Side-chain recognition of an acylphosphatase by an antibody Fv

The target is an acylphosphatase from Lactobacillaceae: MLNYLILVSGRVQGVGFRYFTWQLAKDAGLMGTVRNLDDGRVEIVAQGPAKALRQFLFSIKAGPSPYAKVTKVQVKEQNLADFSSFEITN

The starting Fv, numbered sequentially along each chain, is: VH: EVQLVESGGGLVQPGGSLRLSCVASGFPIIYYQMNWVRQAPGKGLEWLSYIGQFTGKTYYADSVKGRFTISRDNAKNSMYLQMNSLRAEDTAVYYCVRKGFPAGSDNDRFDPPSWGQGTLVTVSS VL: DIVMTQSPLSLPVTPGEPASISCRSSQSVLKNGNNFLDWYLQKPGQSPQLLIYLASNRASGVPDRFSGSGSGTDFTLKISRVEAEDVGVYYCMQSLEPLTFGQGTRLEIK

This is the structural model for those sequences.
């Protein structure tokens, strides 16, 4: 079980990014959150098995929405947290 | 323009097999949850299976689990339903359905759910 | 599974009069501020066509005589003045979990 803070830059707001990410994470069995930041980035916290997180991260780097353009992805490992689901937050 | 076109339906005997196809155009199938839904003559709509985004996790209704297999070919932008051990109660029109992604508070694009025209499967002696 | 229950199952209506269809889910379909509840019309011989998405939003090209309301577990589709072209079977569908459908409401002109 790992926890990643993921910061996504590019044309990533207003393109359905959070909803496409939410469904992707739910299917992957991941817990955590996705939200828009005031600086135009998207923040993802994703927690789960290492293999699922690696596959999820590849999808995020490619752009989970067909309308998004991801230009940079920053990843930081965090301590495990208590999550019961994957949620969109603002 | 988003389109879904099913094919592969036909007449088959009980215990037989069929493979249904759904060819998608106007969007890349890998980004979407893709579903099979059927409707028996004079009956309502019944969800059967979906294949998820990217890695393609699969889910099945209990009524078809173990007999039907959903799959996807991203290069052909196509989805399939392999149906084995068919029964008379599997007689139905089978639809390919793309799940929609509704517009959110900061989302300026709505991808509505899309349905194909359906393909008829008849299971009869 | 989220069970969707529609009422009535048969709805004869005089043209020009209103119609109302109820849909209840066995669990809340409200998530992140969205009600994952859609309404479809299946006209005779056709595939289902989207009328209302997210409980209350009309799909493109749908006349404003169609409206949706409700939240959580209880939803209503209303037709303010039924026209002959509205004949068919109406389905509610939830999409929060694997898709499930109401039983259908057959709307007929009397």
């Amino acid at each position: 079980m790992l926890n990643y803070l993921i910061l996504v830059s590019g044309r990533v707001q207003g393109v359905g990014f959070r909803y496409f990410t939410w469904q992707l994470a739910k299917d992957a069995g991941l817990m955590g959150t996705v939200r828009n930041l005031d600086d135009g980035r998207v923040e993802i916290v994703a927690q789960g098995p290492a293999k699922a997180l690696r596959q999820f991260l590849f999808s995020i780097k490619a752009g989970p929405s067909p309308y998004a353009k991801v230009t940079k992805v920053q990843v930081k490992e965090q301590n495990l947290a208590d999550f019961s689901s994957f949620e969109i937050t603002n | 323009e988003v389109q879904l076109v099913e094919s592969g339906g036909g007449l088959v005997q009980p215990g037989g097999s069929l493979r249904l196809s759904c060819v998608a155009s106007g969007f890349p199938i890998i980004y979407y949850q893709m579903n099979w839904v059927r409707q028996a003559p004079g009956k309502g709509l019944e969800w059967l299976s979906y294949i998820g985004q990217f890695t393609g996790k699969t889910y099945y209704a209990d009524s078809v689990k173990g007999r039907f297999t959903i799959s996807r070919d991203n290069a052909k932008n196509s989805m399939y339903l392999q149906m084995n051990s068919l029964r008379a109660e599997d007689t139905a029109v089978y639809y390919c359905v793309r799940k929609g992604f509704p517009a959110g508070s900061d989302n300026d694009r709505f991808d509505p759910p899309s349905w194909g025209q359906g393909t008829l499967v008849t299971v009869s002696s | 599974d989220i069970v969707m229950t529609q009422s009535p199952l048969s709805l004869p209506v005089t043209p020009g009069e209103p119609a109302s269809i109820s849909c209840r889910s066995s669990q809340s379909v409200l998530k992140n501020g969205n009600n994952f509840l859609d309404w479809y019309l299946q006209k005779p011989g056709q595939s289902p066509q989207l009328l209302i998405y997210l409980a209350s939003n009309r799909a493109s090209g749908v006349p404003d005589r169609f409206s949706g309301s409700g939240s959580g577990t209880d939803f209503t589709l209303k037709i303010s003045r039924v026209e002959a072209e509205d004949v068919g079977v109406y389905y509610c569908m939830q999409s929060l979990e694997p898709l499930t459908f109401g039983q259908g409401t057959r709307l007929e002109i009397k």

All structures and binding outcomes here are computed, and none is measured.

Trial 1. VH Y32R, Y50F and Y59F alter tyrosines in CDR-H1 and CDR-H2. Tyr32 rests on target Phe20 and Pro66, while Tyr50 and Tyr59 hydrogen-bond to target Asp27. One would expect this variant to bind far more weakly than the reference, the best design so far. No reliable complex emerges, though losing an aromatic ring and the hydroxyls facing Asp27 is a plausible cause.

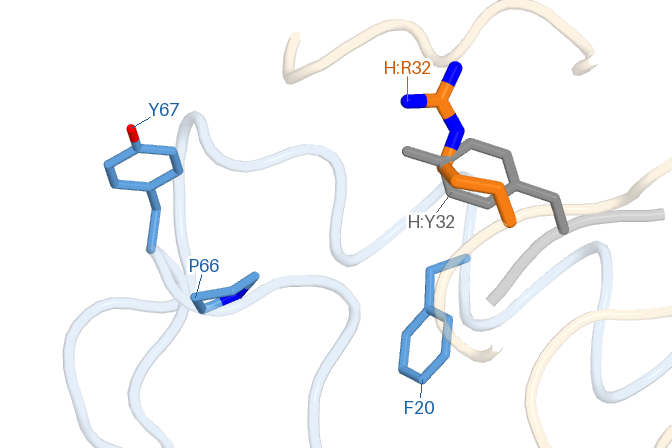
VH Y32R near target Phe20, Pro66 and Tyr67, with the old side chain gray, the new one orange and target residues blue. The close-ups each come from a single predicted structure, whose polar contacts are dashed; the text goes by what most predictions agree on, which may be fewer bonds.

Trial 2. VH F101W and D111S lie in CDR-H3. Phe101 covers Tyr19, Phe20 and Gln23 on a target helix, and Asp111 hydrogen-bonds to target Tyr67. Per the model, the pair probably impairs recognition severely. The binder's placement is uncertain, so crowding by the indole and the shorter reach of serine remain conjectures.

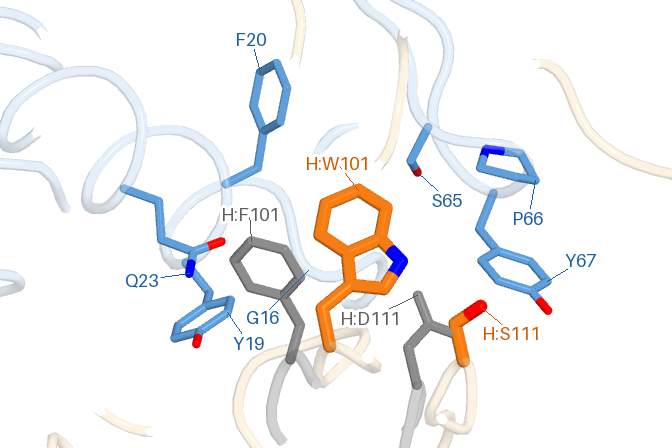
VH F101W and D111S with target Tyr19, Phe20, Gln23 and Tyr67.

Trial 3. VH F54Y and A103L accompany VL N32H. Phe54, in CDR-H2, touches target Leu24, Ser59 and Pro64; Ala103, in CDR-H3, has no lasting partner; and Asn32, in CDR-L1, meets target Ile88. So mutated, the binder is predicted to bind more strongly. Tyr54 hydrogen-bonds to the target's Gly63 backbone. Leu103 lies against target Gly16 and Tyr67, with a main-chain bond to Gly16, and the backbone of His32 bonds to target Tyr19. Together these gains seem to outweigh lost salt bridges to target Arg18 and Lys26. All three mutations enter the reference.

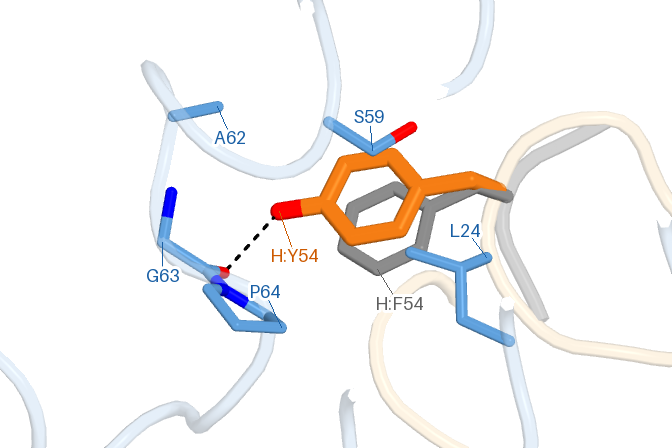
VH F54Y with target Leu24, Ser59, Ala62, Gly63 and Pro64.

Trial 4. VH P102S and G104S flank Leu103. Pro102 rests on target Tyr19, to which the Gly104 backbone hydrogen-bonds. Bearing these substitutions, the binder is expected to bind much less strongly. Ser102 only grazes Tyr19, Ser104 disengages, and Leu103 loses its bond to target Gly16. Proline's rigidity and glycine's freedom may together shape this turn.

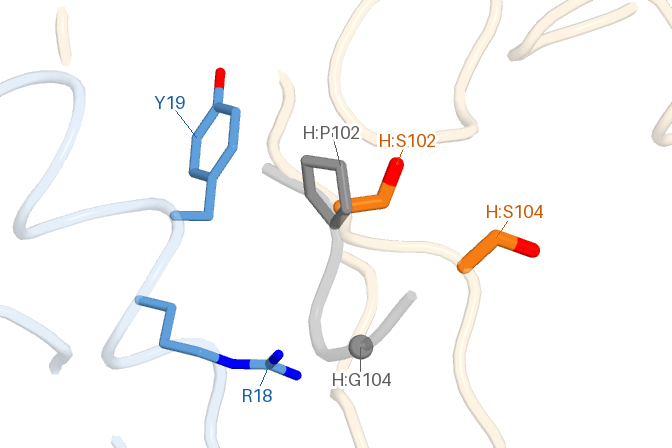
VH P102S and G104S with target Arg18 and Tyr19.

Trial 5. VH D111W replaces a partner of target Tyr67, and VL L96F changes a CDR-L3 residue lying against target Trp22. Against the reference, the pair likely loses on binding by a wide margin. Both new residues keep their predecessors' contacts, which therefore explain little. The added bulk may shift the interface, since VH Phe101 leaves target Gln23.

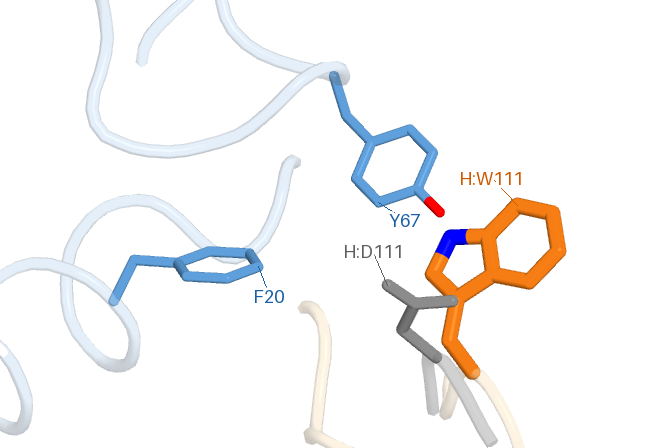
VH D111W with target Phe20 and Tyr67.

Trial 6. VH L103F and D111L both change neighbors of target Tyr67, with Leu103 also engaging target Gly16. Following these mutations, the binder is predicted to bind far less tightly. Phe103 still touches Gly16 but loses Tyr67 and the main-chain bond. Leu111, whose side chain cannot hydrogen-bond, scarcely reaches Tyr67. A loosened hold on these target loops may be responsible.

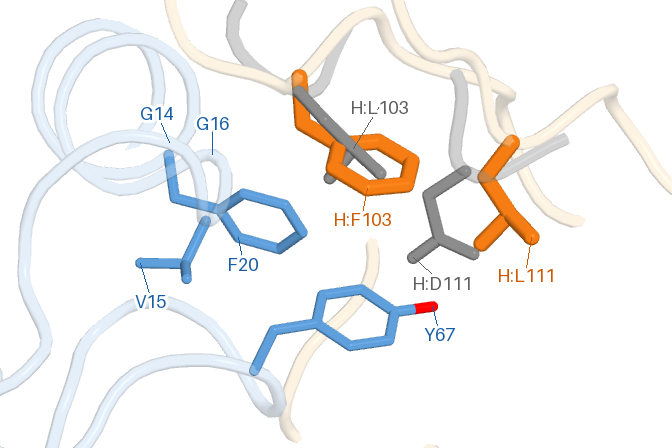
VH L103F and D111L with target Gly14, Val15, Gly16, Phe20 and Tyr67.

Trial 7. VH Y32W enlarges the ring on target Phe20 and Pro66, while VL F36L removes the CDR-L1 ring on target Trp22. One would expect this variant to bind much more weakly than the reference. No dependable pose is found. Either site may need a particular ring shape that hydrophobicity alone cannot replace.

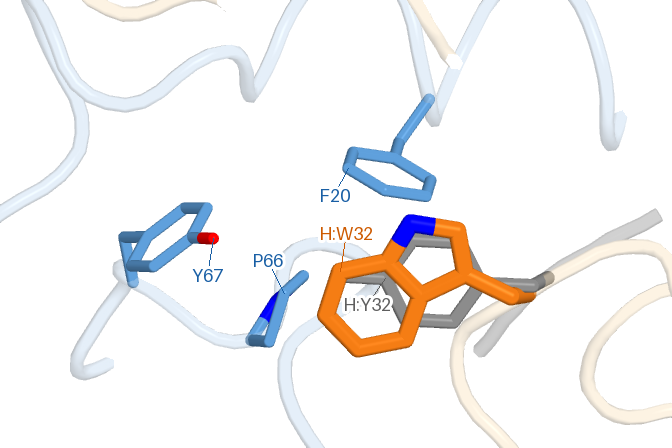
VH Y32W with target Phe20, Pro66 and Tyr67.

Trial 8. VH Y32R and Y50F return, now with VH K57R in CDR-H2. Tyr32 covers target Phe20 and Pro66, Tyr50 hydrogen-bonds to target Asp27, and Lys57 leans on that aspartate. Per the model, the combination probably impairs recognition greatly. Arg57 stays against Asp27, but Arg32 and Phe50 make no persistent contact. Phenylalanine has no donor for a carboxylate, and arginine may cover a nonpolar patch poorly.

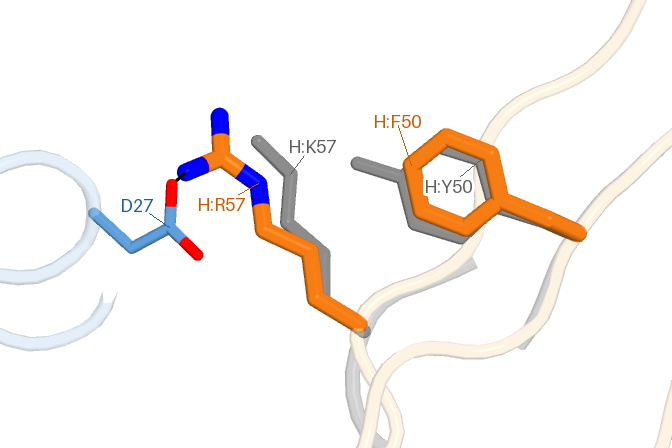
VH K57R and Y50F beside target Asp27, with the old binder superimposed on the new pose.

Trial 9. VH K99S and F101L shorten CDR-H3 side chains. Lys99 hydrogen-bonds to target Gln23, and Phe101 spans target Tyr19, Phe20 and Gln23. With these mutations, the binder is predicted to bind far less strongly. Ser99 falls out of contact and Leu101 retains only Tyr19, suggesting that the smaller residues leave the helix poorly covered.

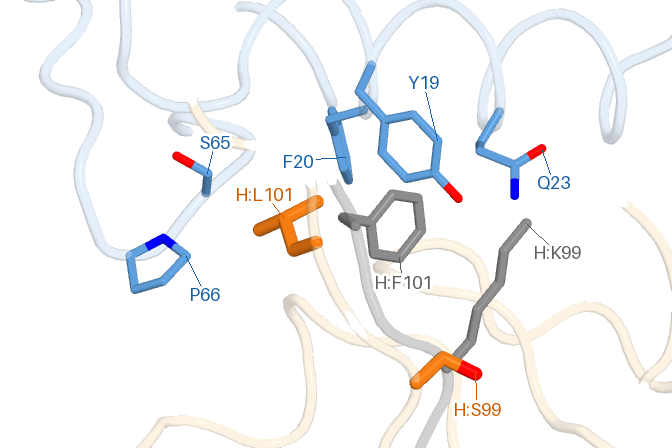
VH F101L and K99S with target Tyr19, Phe20 and Gln23.

Trial 10. VH Y32K, Y54F and F101Y alter the rings at target Phe20 and Pro66, at Gly63, and at Tyr19, Phe20 and Gln23, respectively. Bearing them, the binder is expected to bind much less strongly. Lys32 keeps both partners, but Phe54 loses the Gly63 hydrogen bond, and Tyr101 touches only Phe20. The missing hydroxyl at 54 may contribute, though no mutation is tested alone.

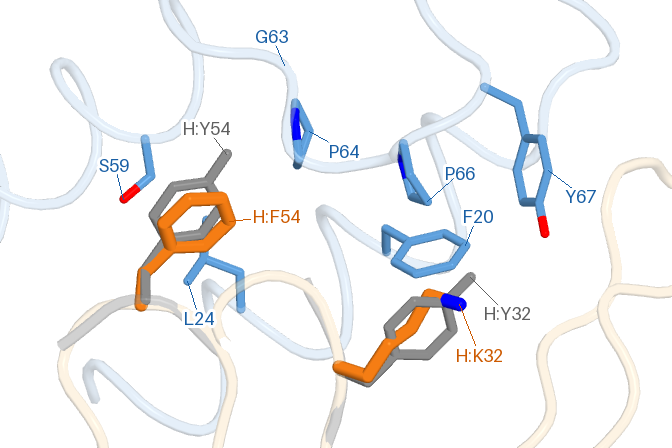
VH Y54F and Y32K with target Phe20, Leu24, Ser59, Gly63 and Pro66.

Trial 11. VH Y54L replaces the tyrosine bonded to target Gly63 and nestled against Leu24, Ser59 and Ala62. VH G104I replaces the glycine bonded to target Tyr19. Against the reference, the pair likely loses heavily on binding. The complex cannot be placed with confidence. Leucine lacks both ring and hydroxyl, and branched isoleucine may strain the CDR-H3 turn.

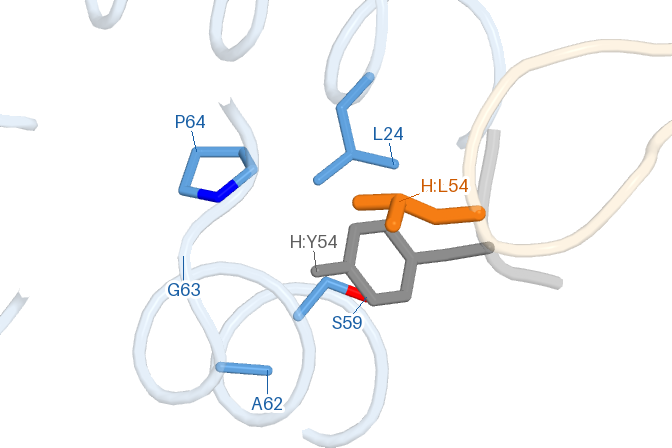
VH Y54L with target Leu24, Ser59, Ala62, Gly63 and Pro64.

Trial 12. VH T55Y changes a CDR-H2 residue touching target Gln55. VL K31R changes a CDR-L1 lysine that lies on target Trp22 and forms a salt bridge with Glu87. Following these mutations, the binder is predicted to bind more tightly. Tyr55 keeps Gln55, and Arg31 keeps Trp22 but shows no salt bridge here. VL His32 now also packs against target Tyr19 and Trp22. Broader, flat side chains may fit better, although the contacts give no clear explanation. Both mutations are carried forward.

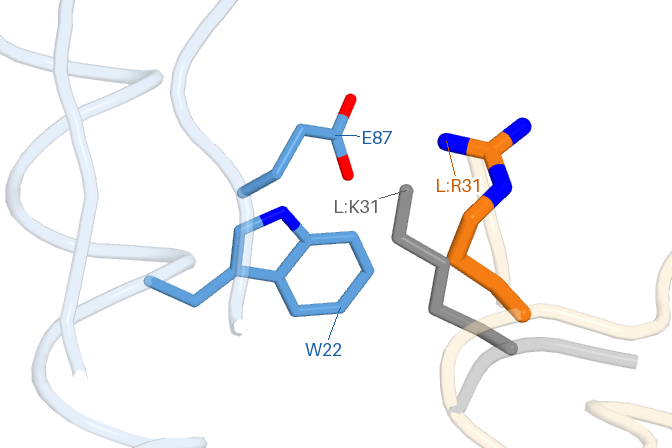
VL K31R with target Trp22 and Glu87.

Trial 13. VH Y31S trims a CDR-H1 ring lying along target Pro64, Ser65 and Pro66, while VH F101Y adds a hydroxyl to the ring on target Phe20 and Gln23. One would expect this variant to bind more tightly than the reference. Ser31 touches only Pro66, which VH Pro28 now also reaches, and Tyr101 keeps both partners without a new hydrogen bond. The smaller residue may let CDR-H1 settle differently. Since F101Y also appears in trial 10, its effect may depend on its companions. Both mutations join the reference.

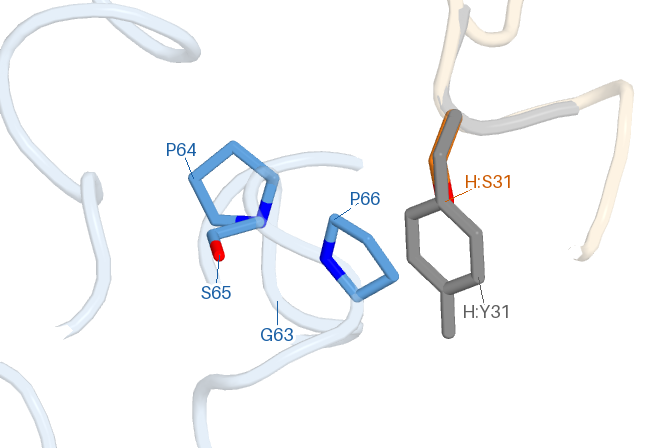
VH Y31S with target Gly63, Pro64, Ser65 and Pro66.

Trial 14. VH Y101A strips the ring from target Phe20 and Gln23. VL R31N shortens an arginine that, in this reference, both touches target Trp22 and pairs with Glu87. Per the model, the mutations probably impair recognition sharply. Ala101 contacts Tyr19 and Phe20 but misses Gln23, and neutral Asn31 keeps only Trp22. Reduced coverage and the lost charge pair are both plausible causes.

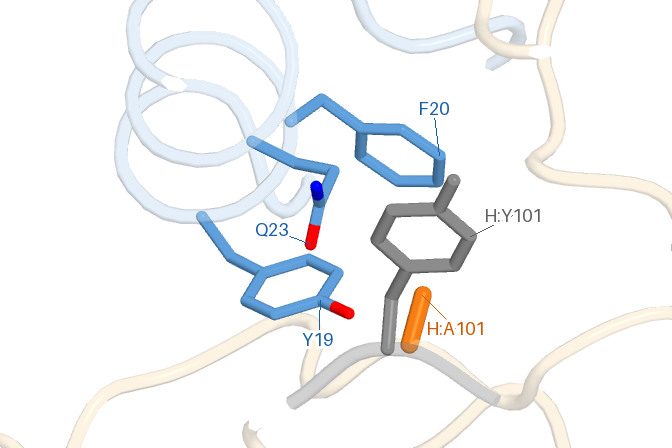
VH Y101A with target Tyr19, Phe20 and Gln23.

Trial 15. VH Y32K, Y101F and P102L come together. Tyr32 covers target Phe20 and Pro66 and now hydrogen-bonds to Tyr67; Tyr101 meets target Phe20 and Gln23; and Pro102 meets target Tyr19. So mutated, the binder is predicted to bind far less strongly. Leu102 keeps Tyr19, but Phe101 loses Gln23, and Lys32 merely brushes target Pro64. VH Pro28 and Ser31 also leave Pro66, suggesting that CDR-H1 has lost its seat.

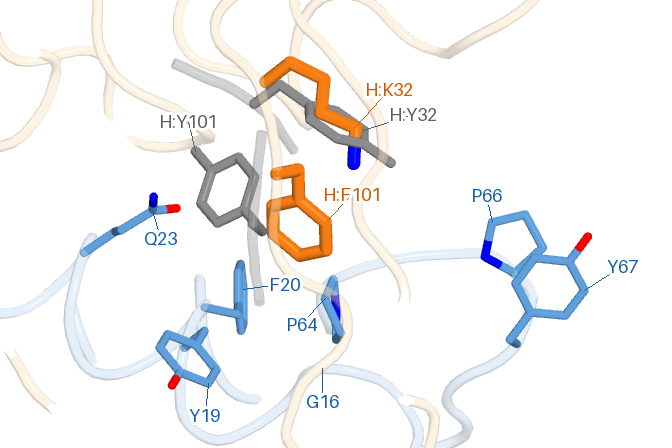
VH Y101F and Y32K with target Phe20, Gln23, Pro64, Pro66 and Tyr67.

The best design is the reference from trial 13, predicted with a confident interface and far stronger binding than the start. It carries VH Y31S, F54Y, T55Y, F101Y and A103L, with VL K31R and N32H: VH: EVQLVESGGGLVQPGGSLRLSCVASGFPIISYQMNWVRQAPGKGLEWLSYIGQYYGKTYYADSVKGRFTISRDNAKNSMYLQMNSLRAEDTAVYYCVRKGYPLGSDNDRFDPPSWGQGTLVTVSS VL: DIVMTQSPLSLPVTPGEPASISCRSSQSVLRHGNNFLDWYLQKPGQSPQLLIYLASNRASGVPDRFSGSGSGTDFTLKISRVEAEDVGVYYCMQSLEPLTFGQGTRLEIK

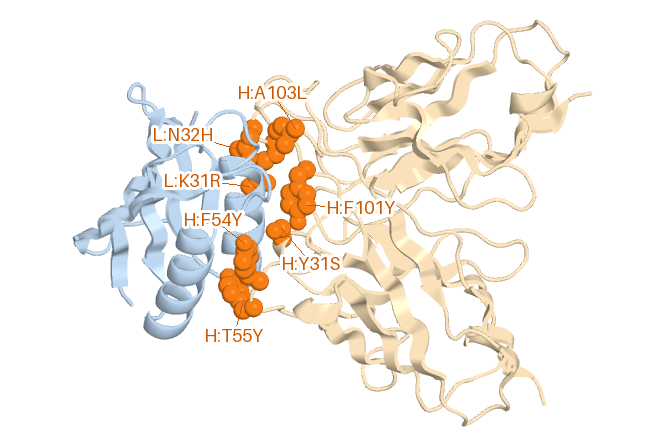
The final complex, with the target pale blue, the binder pale orange and side chains that differ from the start as orange spheres.

The predictions favor a binder that covers the target helix from Tyr19 to Asp27, although grouped mutations make each preference an inference. Target Phe20 suits tyrosine at VH 32 and a six-membered ring at VH 101, with tyrosine in the best design. Target Tyr19 suits the turn containing VH Pro102, Leu103 and Gly104. Target Trp22 is enclosed by VL Arg31, His32, Phe36 and Leu96, with the arginine also offering a positive charge to target Glu87.

Around this core, the models favor well-placed polar groups: tyrosines at VH 50 and 59 for target Asp27, tyrosines at VH 54 and 55 for the target backbone at Gly63 and Leu24, and aspartate at VH 111 for target Tyr67. A small serine suffices at VH 31, beside target Pro66.

The predictions disfavor combinations that put a basic residue at VH 32, tryptophan at VH 32 or 101, or a nonaromatic residue at VH 101. They also argue against removing the hydroxyls at VH 50 and 54, shortening VH Lys99 or VL Arg31, and replacing VH Pro102, Gly104 or Asp111.